A binder for this site on MOB-like protein phocein had to suit two kinds of surface at once: a long loop that mixed hydrophobic side chains with exposed peptide groups, and neighbouring helices rich in arginine and lysine. The binder was a nanobody, and I number both chains sequentially rather than by an antibody convention. All structures and outcomes here were predicted by computation, and none was checked at the bench.

Target sequence: MWRMDKTFHLCICIFRQFCLELNGLAVKLQSECHPDTCTQMTATEQWIFLCAAHKTPKECPAIDYTRHTLDGAACLLNSNKYFPSRVSIKESSVAKLGSVCRRIYRIFSHAYFHHRQIFDEYENETFLCHRFTKFVMKYNLMSKDNLIVPILEEEVQNSVSGESEA

Starting nanobody: QLQLVETGGGLVKPGGSLRLSCVVSGFNVYESWMAWVRQAPGKELEWVSSITDAELAIYYEDSVKGRFTISTDNAKNTLYLQMSSLKPEDTAVYYCARINDKRGTPKYDHWGQGTQVTVSS

The predicted pose of the binder on its target:
């Protein structure tokens, strides 16, 4: 059960840190992800994402989608209505965090499929996508079906012991 | 099988109120982007309001802002449009639609059959 207030507040603190690190990835993406060449927020051909920052659904260039999504996440996290500091946590706030996580993840998907060298360099230095993926799984914020960027499973370190059974 | 069924339309005098309902089966309204779109007689479709998943963002066309309220009820899997201060210009067939947020085309991938709203004295 994850409705304990202390656990959810820790989850929010961790998510804030992810948003800060994602700004770093967004800065790196600006060198290649230009509005005139990256005109849609995409992952594979099946995954074209509309930006939620407008009156009607809009196909923003990927870099604009990225900025709008990170700005929106920051605004939501600073809202006392949905994320009051150190007091009771509503179920609707959990759903909103899940929704923001789904939108945030599209930044990783886009970078992986369309800016692979930038993604790989940043990921090798920070493990940001790997850490974010483990985070959303731990707190049940995203379904596995939406986690389309491959991550390497850490090899389980085996102990040498006489526990083998016949 | 996806179904969207609008109800709640009718005849109302200027200044009156109506609540439109869109009962959905086949997908979860609260996890979807949904819209109300209307078509006045002889006119093109006009977007009225939209709501994103988990009610994270809500948008209105300028002419209805402050008079209309979009909402969802997750328990009933239903989308609502509360309309107040209705004007003759609001006379239209109102459609519930799901926004296609993953492929971009068509903009709305599922539609209801519509419900008539008539505002006249």
């Amino acid at each position: 059960m994850w409705r304990m207030d202390k656990t959810f507040h820790l989850c929010i603190c961790i998510f804030r840190q992810f948003c800060l690190e994602l700004n770093g990835l967004a800065v790196k993406l600006q060198s290649e992800c230009h509005p005139d060449t990256c005109t849609q927020m995409t992952a594979t051909e099946q995954w074209i994402f509309l930006c939620a920052a407008h009156k009607t659904p809009k196909e923003c260039p990927a870099i604009d989608y990225t900025r709008h999504t990170l700005d929106g996440a920051a605004c939501l996290l600073n809202s006392n209505k949905y994320f009051p500091s150190r007091v009771s946590i509503k179920e609707s706030s959990v759903a909103k965090l899940g929704s923001v996580c789904r939108r945030i993840y599209r930044i990783f998907s886009h970078a992986y499929f369309h800016h692979r060298q930038i993604f790989d360099e940043y990921e090798n230095e920070t493990f940001l996508c790997h850490r974010f993926t483990k985070f959303v799984m731990k707190y049940n914020l995203m379904s596995k079906d939406n986690l389309i960027v491959p991550i390497l499973e850490e090899e389980v370190q085996n102990s040498v012991s006489g526990e083998s059974e016949a | 099988q996806l179904q969207l069924v609008e109800t709640g339309g009718g005849l109302v005098k200027p200044g009156g109120s109506l609540r439109l309902s869109c009962v959905v089966s086949g997908f979860n309204v609260y996890e979807s982007w949904m819209a109300w779109v209307r078509q006045a007689p002889g006119k093109e479709l006009e977007w009225v309001s939209s709501i994103t998943d988990a009610e994270l963002a809500i948008y209105y066309e300028d002419s209805v802002k402050g008079r209309f309220t979009i909402s969802t009820d997750n328990a009933k899997n239903t989308l609502y449009l509360q309309m107040s201060s209705l004007k003759p210009e609001d006379t239209a067939v109102y459609y519930c639609a799901r926004i296609n947020d993953k492929r971009g085309t068509p903009k709305y991938d599922h539609w209801g059959q519509g419900t008539q709203v008539t505002v006249s004295s």

In the starting model, CDR2 lay against the helices, CDR3 paired its backbone with target I48, and binder W33 and Y59 covered more of the loop. Each round was built on and compared with the best design so far, the template.

Round 1 tested W33I, in CDR1, and gave a large predicted loss. The tryptophan had rested against L50, C51, A52 and P57 of the target loop, whereas the mutant could not be placed reliably. Isoleucine was probably too small to span that patch.

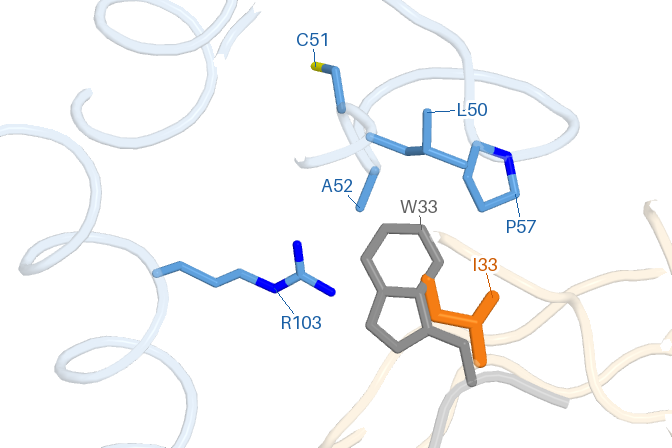
W33I, with the old side chain in gray, the new one in orange, and target L50, C51, A52, P57 and R103 in blue. Each close-up shows one of several predicted models, with close polar atoms joined by dashes; some don't hold up in repeat predictions, and the text doesn't count them.

With A57G in round 2, predicted binding was reduced. This CDR2 alanine had only grazed target A52, and the mutant's binding mode was uncertain, so contacts explained little. Glycine may have loosened CDR2.

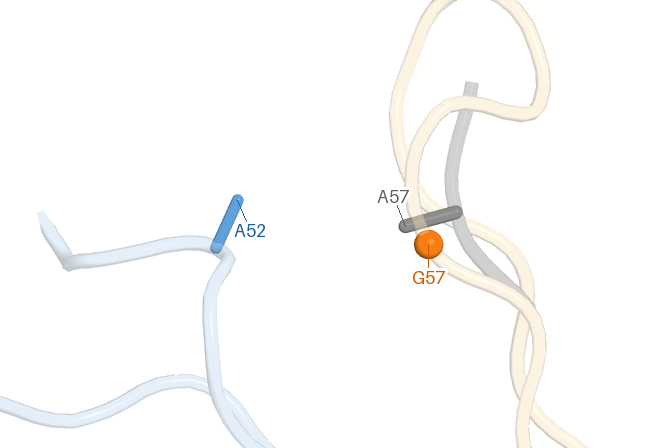
A57G beside target A52.

W33L, in round 3, was predicted to bind more weakly. No dependable model showed leucine taking over the indole's contacts with target L50 to A52 and P57. The loss was smaller than with isoleucine, but hydrophobicity alone seemed insufficient to replace a broad, flat ring.

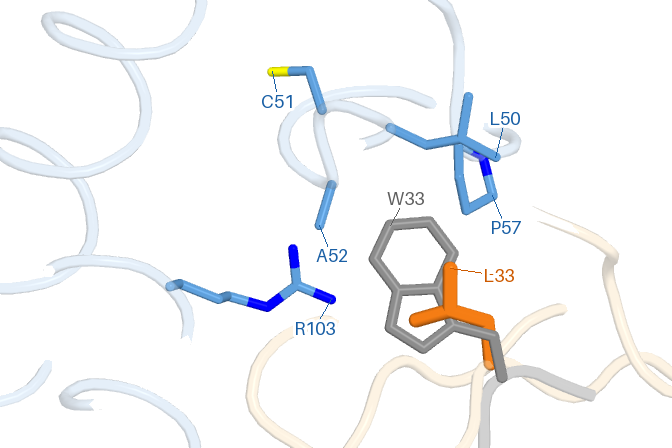
W33L with target L50, C51, A52, P57 and R103.

Round 4 introduced W33E, and the modelled interface deteriorated sharply. The complex again became ill defined. Glutamate both removed the ring and brought a charge to a largely nonpolar patch, where shedding its water would presumably be costly.

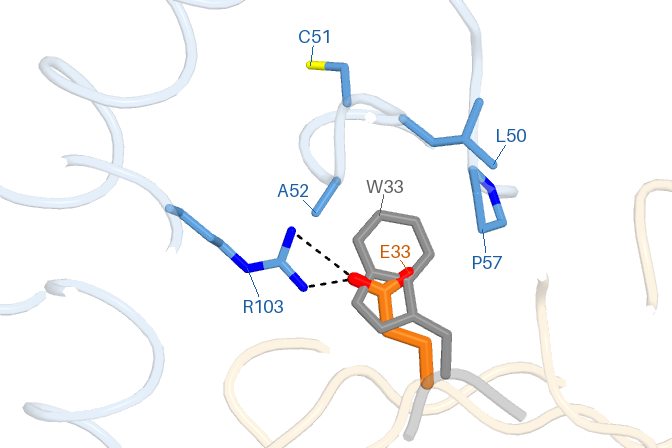
W33E with target L50, C51, A52, P57 and R103.

In round 5, the CDR2 mutation L56F brought a predicted loss. Leucine had nestled among L76, K96 and V100 of the target helices, and no convincing arrangement emerged with phenylalanine. The recess may have been too tight for a rigid ring.

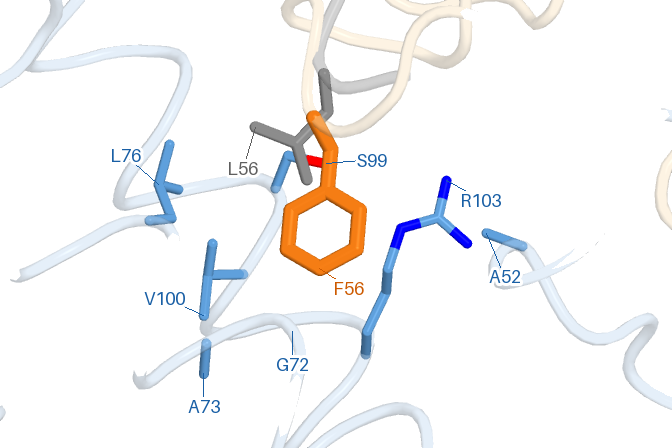
L56F among target A52, G72, A73, L76, S99, V100 and R103.

G104R, in round 6, left predicted binding essentially unchanged. The CDR3 glycine had lightly brushed target I48 and E59, and arginine found no lasting partner, even with that glutamate nearby. The mutation was not kept.

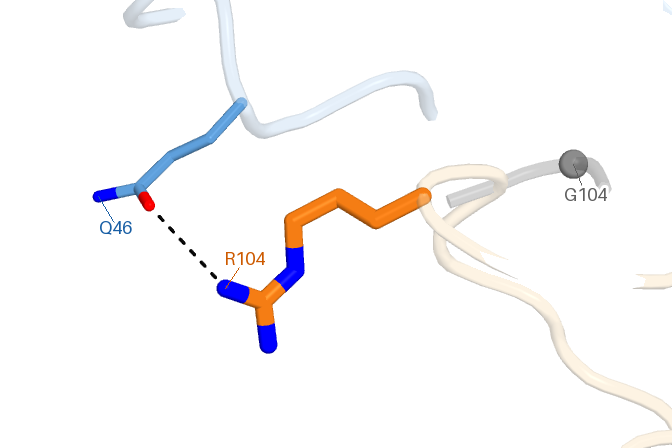
G104R near target Q46, with the old binder superposed on the new pose.

Round 7 combined Y59E with K102L, and the pair was predicted to bind worse. Binder Y59 had lain along target A52 to K55 and hydrogen-bonded to the A52 backbone. Binder K102 had leaned on target W47 and F49 while pairing its backbone with I48. Either change could have removed useful packing, and without a trustworthy structure or single mutants I could not divide the blame.

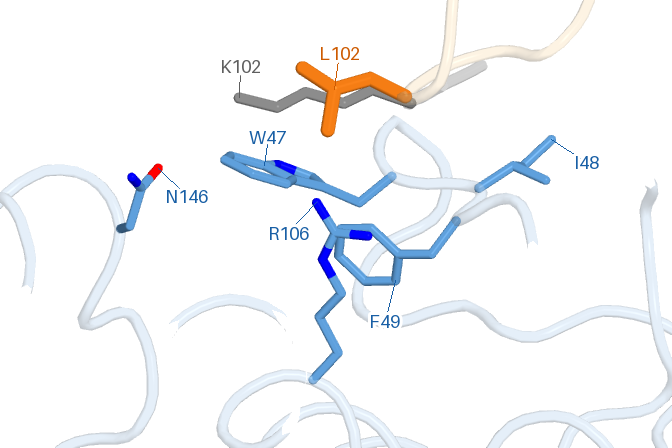
K102L with target W47, I48, F49, R106 and N146.

D53Q, in round 8, reduced predicted binding. This CDR2 aspartate had formed salt bridges with target R102 and R103 and a hydrogen bond with S99. The mutant's position was unresolved, but a neutral amide cannot offset arginine's charge, which made lost electrostatics the likely cause.

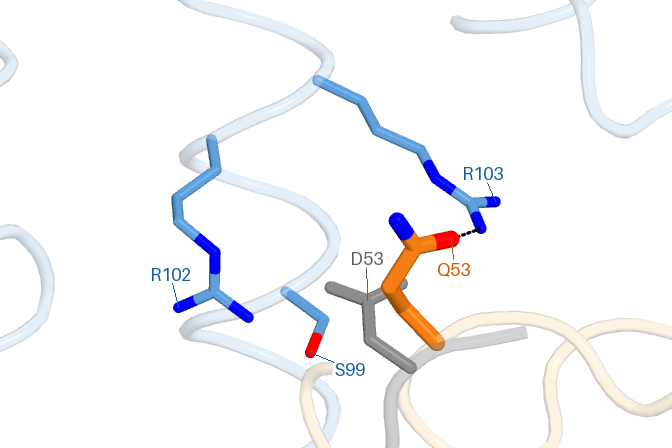
D53Q with target S99, R102 and R103.

Round 9 made K102G, and predicted binding improved. Glycine gave up the packing against target W47 and F49 but retained the backbone bond to I48. Meanwhile binder D101 gained packing and a hydrogen bond to the backbone of target L50, and binder G104 paired its backbone with target Q46. The added flexibility may have let CDR3 settle closer to the loop. This design replaced the starting nanobody as the template.

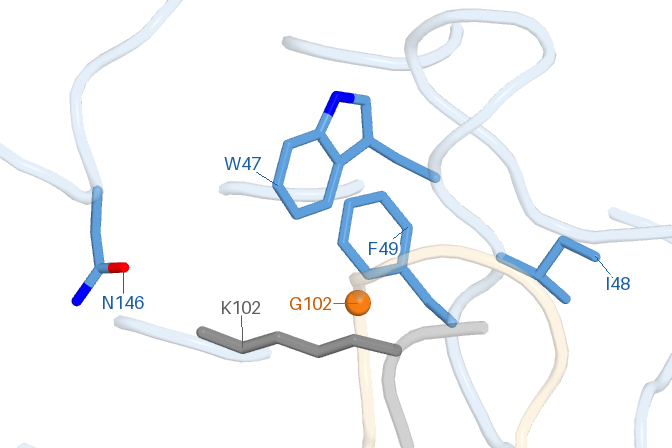
K102G with target W47, I48, F49 and N146.

G102W and R103I came together in round 10, for a large predicted loss. In the template, binder G102 had bonded to the backbone of target I48, and binder R103 had lain against target W47. The double mutant had no well-defined placement. A bulky ring beside a β-branched residue may have distorted CDR3, though their effects were not separated.

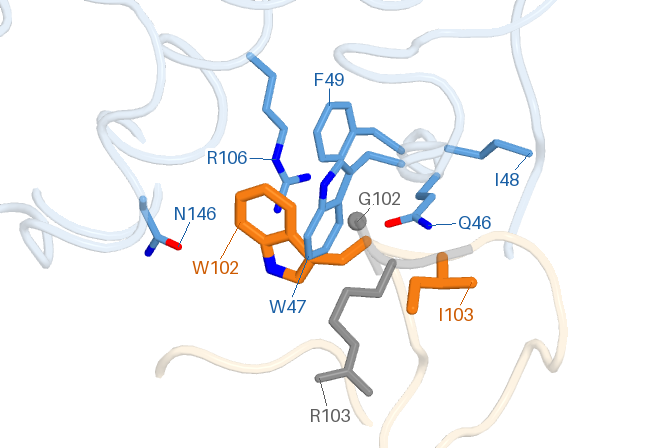
G102W and R103I with target Q46, W47, I48, F49, R106 and N146.

Round 11 paired T105G with P106D, and predicted binding stayed about level. Binder T105 had only skimmed target I48, while P106 had contacted target I48, L50 and E59. Neither replacement held a persistent contact, and binder W33 lost its packing against target R103. These interactions were apparently dispensable or somehow offset, and the template stayed as it was.

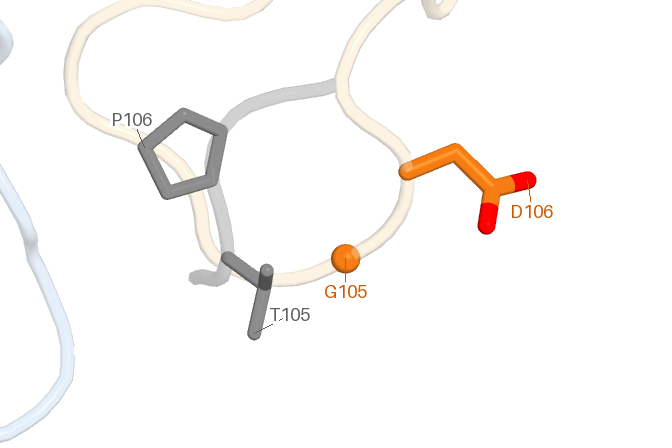
T105G and P106D, with the old binder superposed on the new pose and no target residue near enough to draw.

With Y59D and D101I in round 12, the modelled interface deteriorated badly. Binder Y59 had hydrogen-bonded to the backbone of target A52 and H54 and packed against H54 and K55. Binder D101 had linked loop and helix, touching target L50 and forming a salt bridge with R106. No reliable complex remained. Aspartate lacks tyrosine's reach and isoleucine cannot pair with arginine, so either could have contributed.

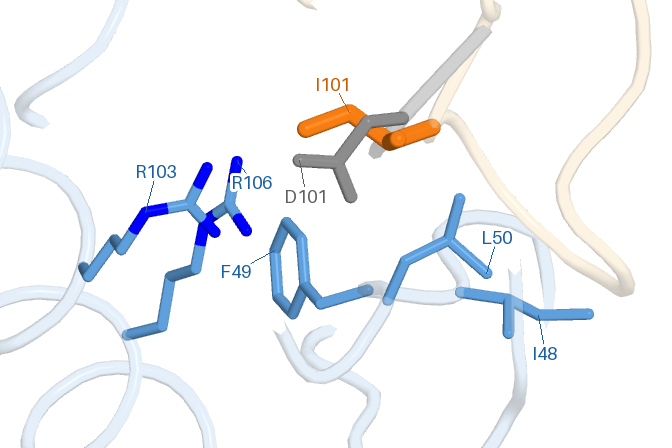
D101I with target I48, F49, L50, R103 and R106, the variant superposed on the earlier design's pose.

D53E, in round 13, was predicted to bind more tightly. Glutamate kept the salt bridge to target R103 but let go of R102 and S99. Elsewhere, binder S50 gained a hydrogen bond to the backbone of target K55 and binder K107 met target P57, while binder D101 and P106 lost some packing on the loop. The longer acid may have let the nanobody shift while preserving the charge that glutamine had lacked. E53 joined G102 in the template.

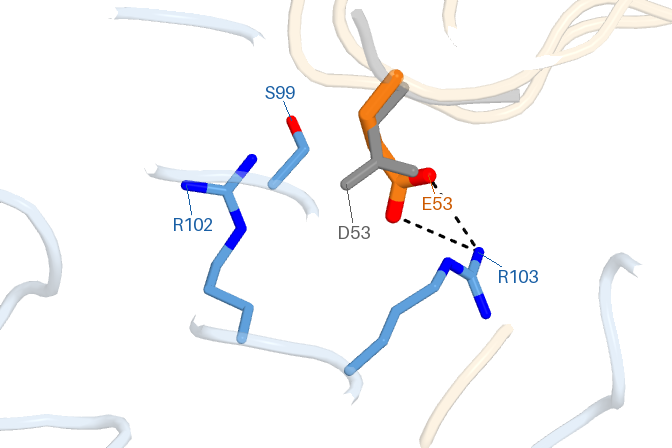
D53E with target S99, R102 and R103.

Round 14 restored the original lysine with G102K, and predicted binding fell steeply. The backbone bond to target I48 disappeared, as did the bond from binder D101 to the backbone of target L50. The lysine made only glancing contact with target I48 and F49, so it seemed to disturb the pairing without recovering its former packing.

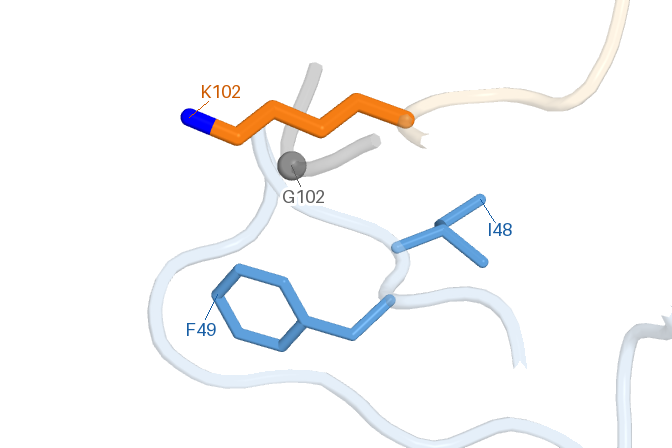
G102K beside target I48 and F49.

A54W, in round 15, was predicted to bind far more weakly. This CDR2 alanine had sat against target A95 and K96, with a backbone hydrogen bond to K96. Tryptophan also reached target S92, but that bond was lost. New contacts from binder E53 to target S99 and binder L56 to target Y82 did not compensate, which suggested that a close approach to the helix mattered more than extra surface.

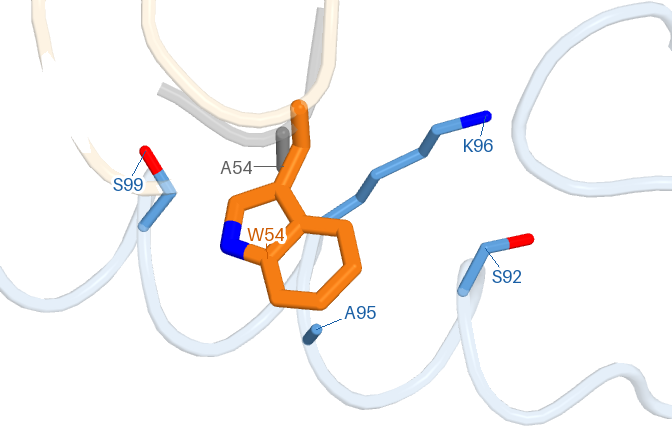
A54W against target S92, A95, K96 and S99.

Round 16 combined G102K with K107P and produced a large predicted gain. This time the lysine lay against target W47 and F49 and kept the backbone bond to I48, despite the nearby positive charge of target R106. Proline contacted target P57, as the lysine it replaced had done. Binder R103 and G104 gained main-chain bonds to target I48, and binder D101 exchanged its earlier bond to target L50 for one between the backbones, although binder W33 lost touch with L50.

Since G102K alone had been harmful on the same template, the proline made the difference in that context, perhaps by stiffening CDR3 in a shape suited to pairing. K107P was not tried with G102. Both mutations entered the template.

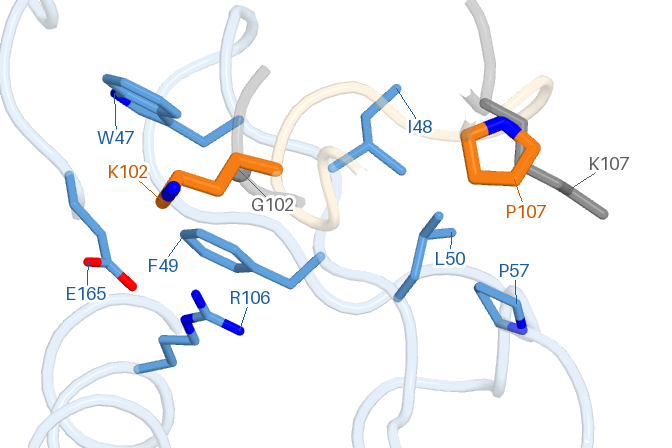
G102K and K107P with target W47, I48, F49, L50, P57, R106 and E165.

G104W, in round 17, greatly reduced predicted binding. Tryptophan packed against target I48 in place of glycine's backbone bond. Binder K102 also lost its bond to I48, and binder T105 a backbone bond to target E59. Binder W33 regained target L50 and K102 moved clear of target R106, but the disrupted pairing apparently outweighed both.

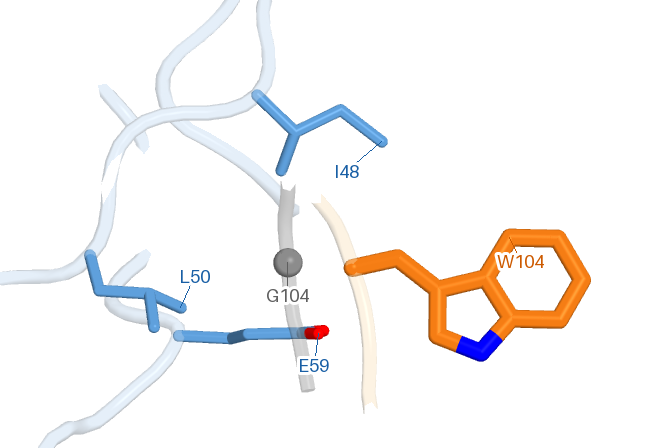
G104W with target I48, L50 and E59.

The best design was therefore that of round 16, predicted to bind far better than the start. With position 102 back to lysine, it differed only by D53E and K107P, and its interface was modelled with confidence.

Final nanobody: QLQLVETGGGLVKPGGSLRLSCVVSGFNVYESWMAWVRQAPGKELEWVSSITEAELAIYYEDSVKGRFTISTDNAKNTLYLQMSSLKPEDTAVYYCARINDKRGTPPYDHWGQGTQVTVSS

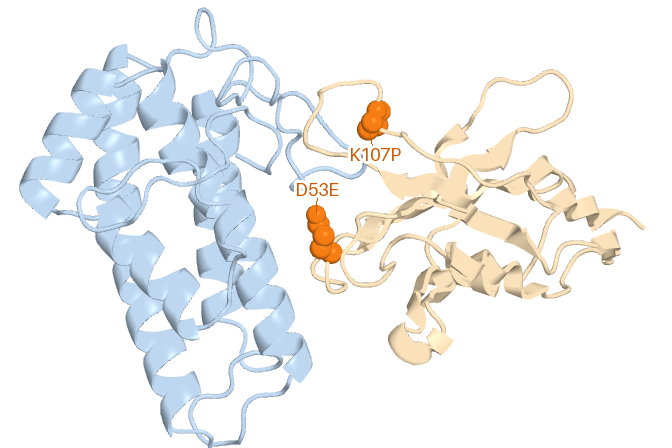
The final complex, with the target in pale blue, the binder in pale orange and the side chains changed by D53E and K107P as orange spheres.

Against the helices, the predictions favored acids facing the arginines: binder E53 for target R103, and binder D101 for target R103 and R106. At binder position 53, glutamate did better than aspartate and glutamine worse. Nearby, a small A54 and an aliphatic L56 were preferred to larger aromatics. On the target loop, the models favored the broad ring of binder W33 over every replacement tried, with binder Y59 alongside, although Y59 and D101 were only mutated in pairs.

Along CDR3, the predictions favored backbone pairing with target I48 and L50, with glycine at binder position 104 and proline at 107 supporting lysine at 102. Without that proline, glycine served better at 102. The changes to avoid were shrinking binder W33, neutralizing position 53, putting glycine at 57, and adding bulky rings where the binder backbone needed to lie close to the target.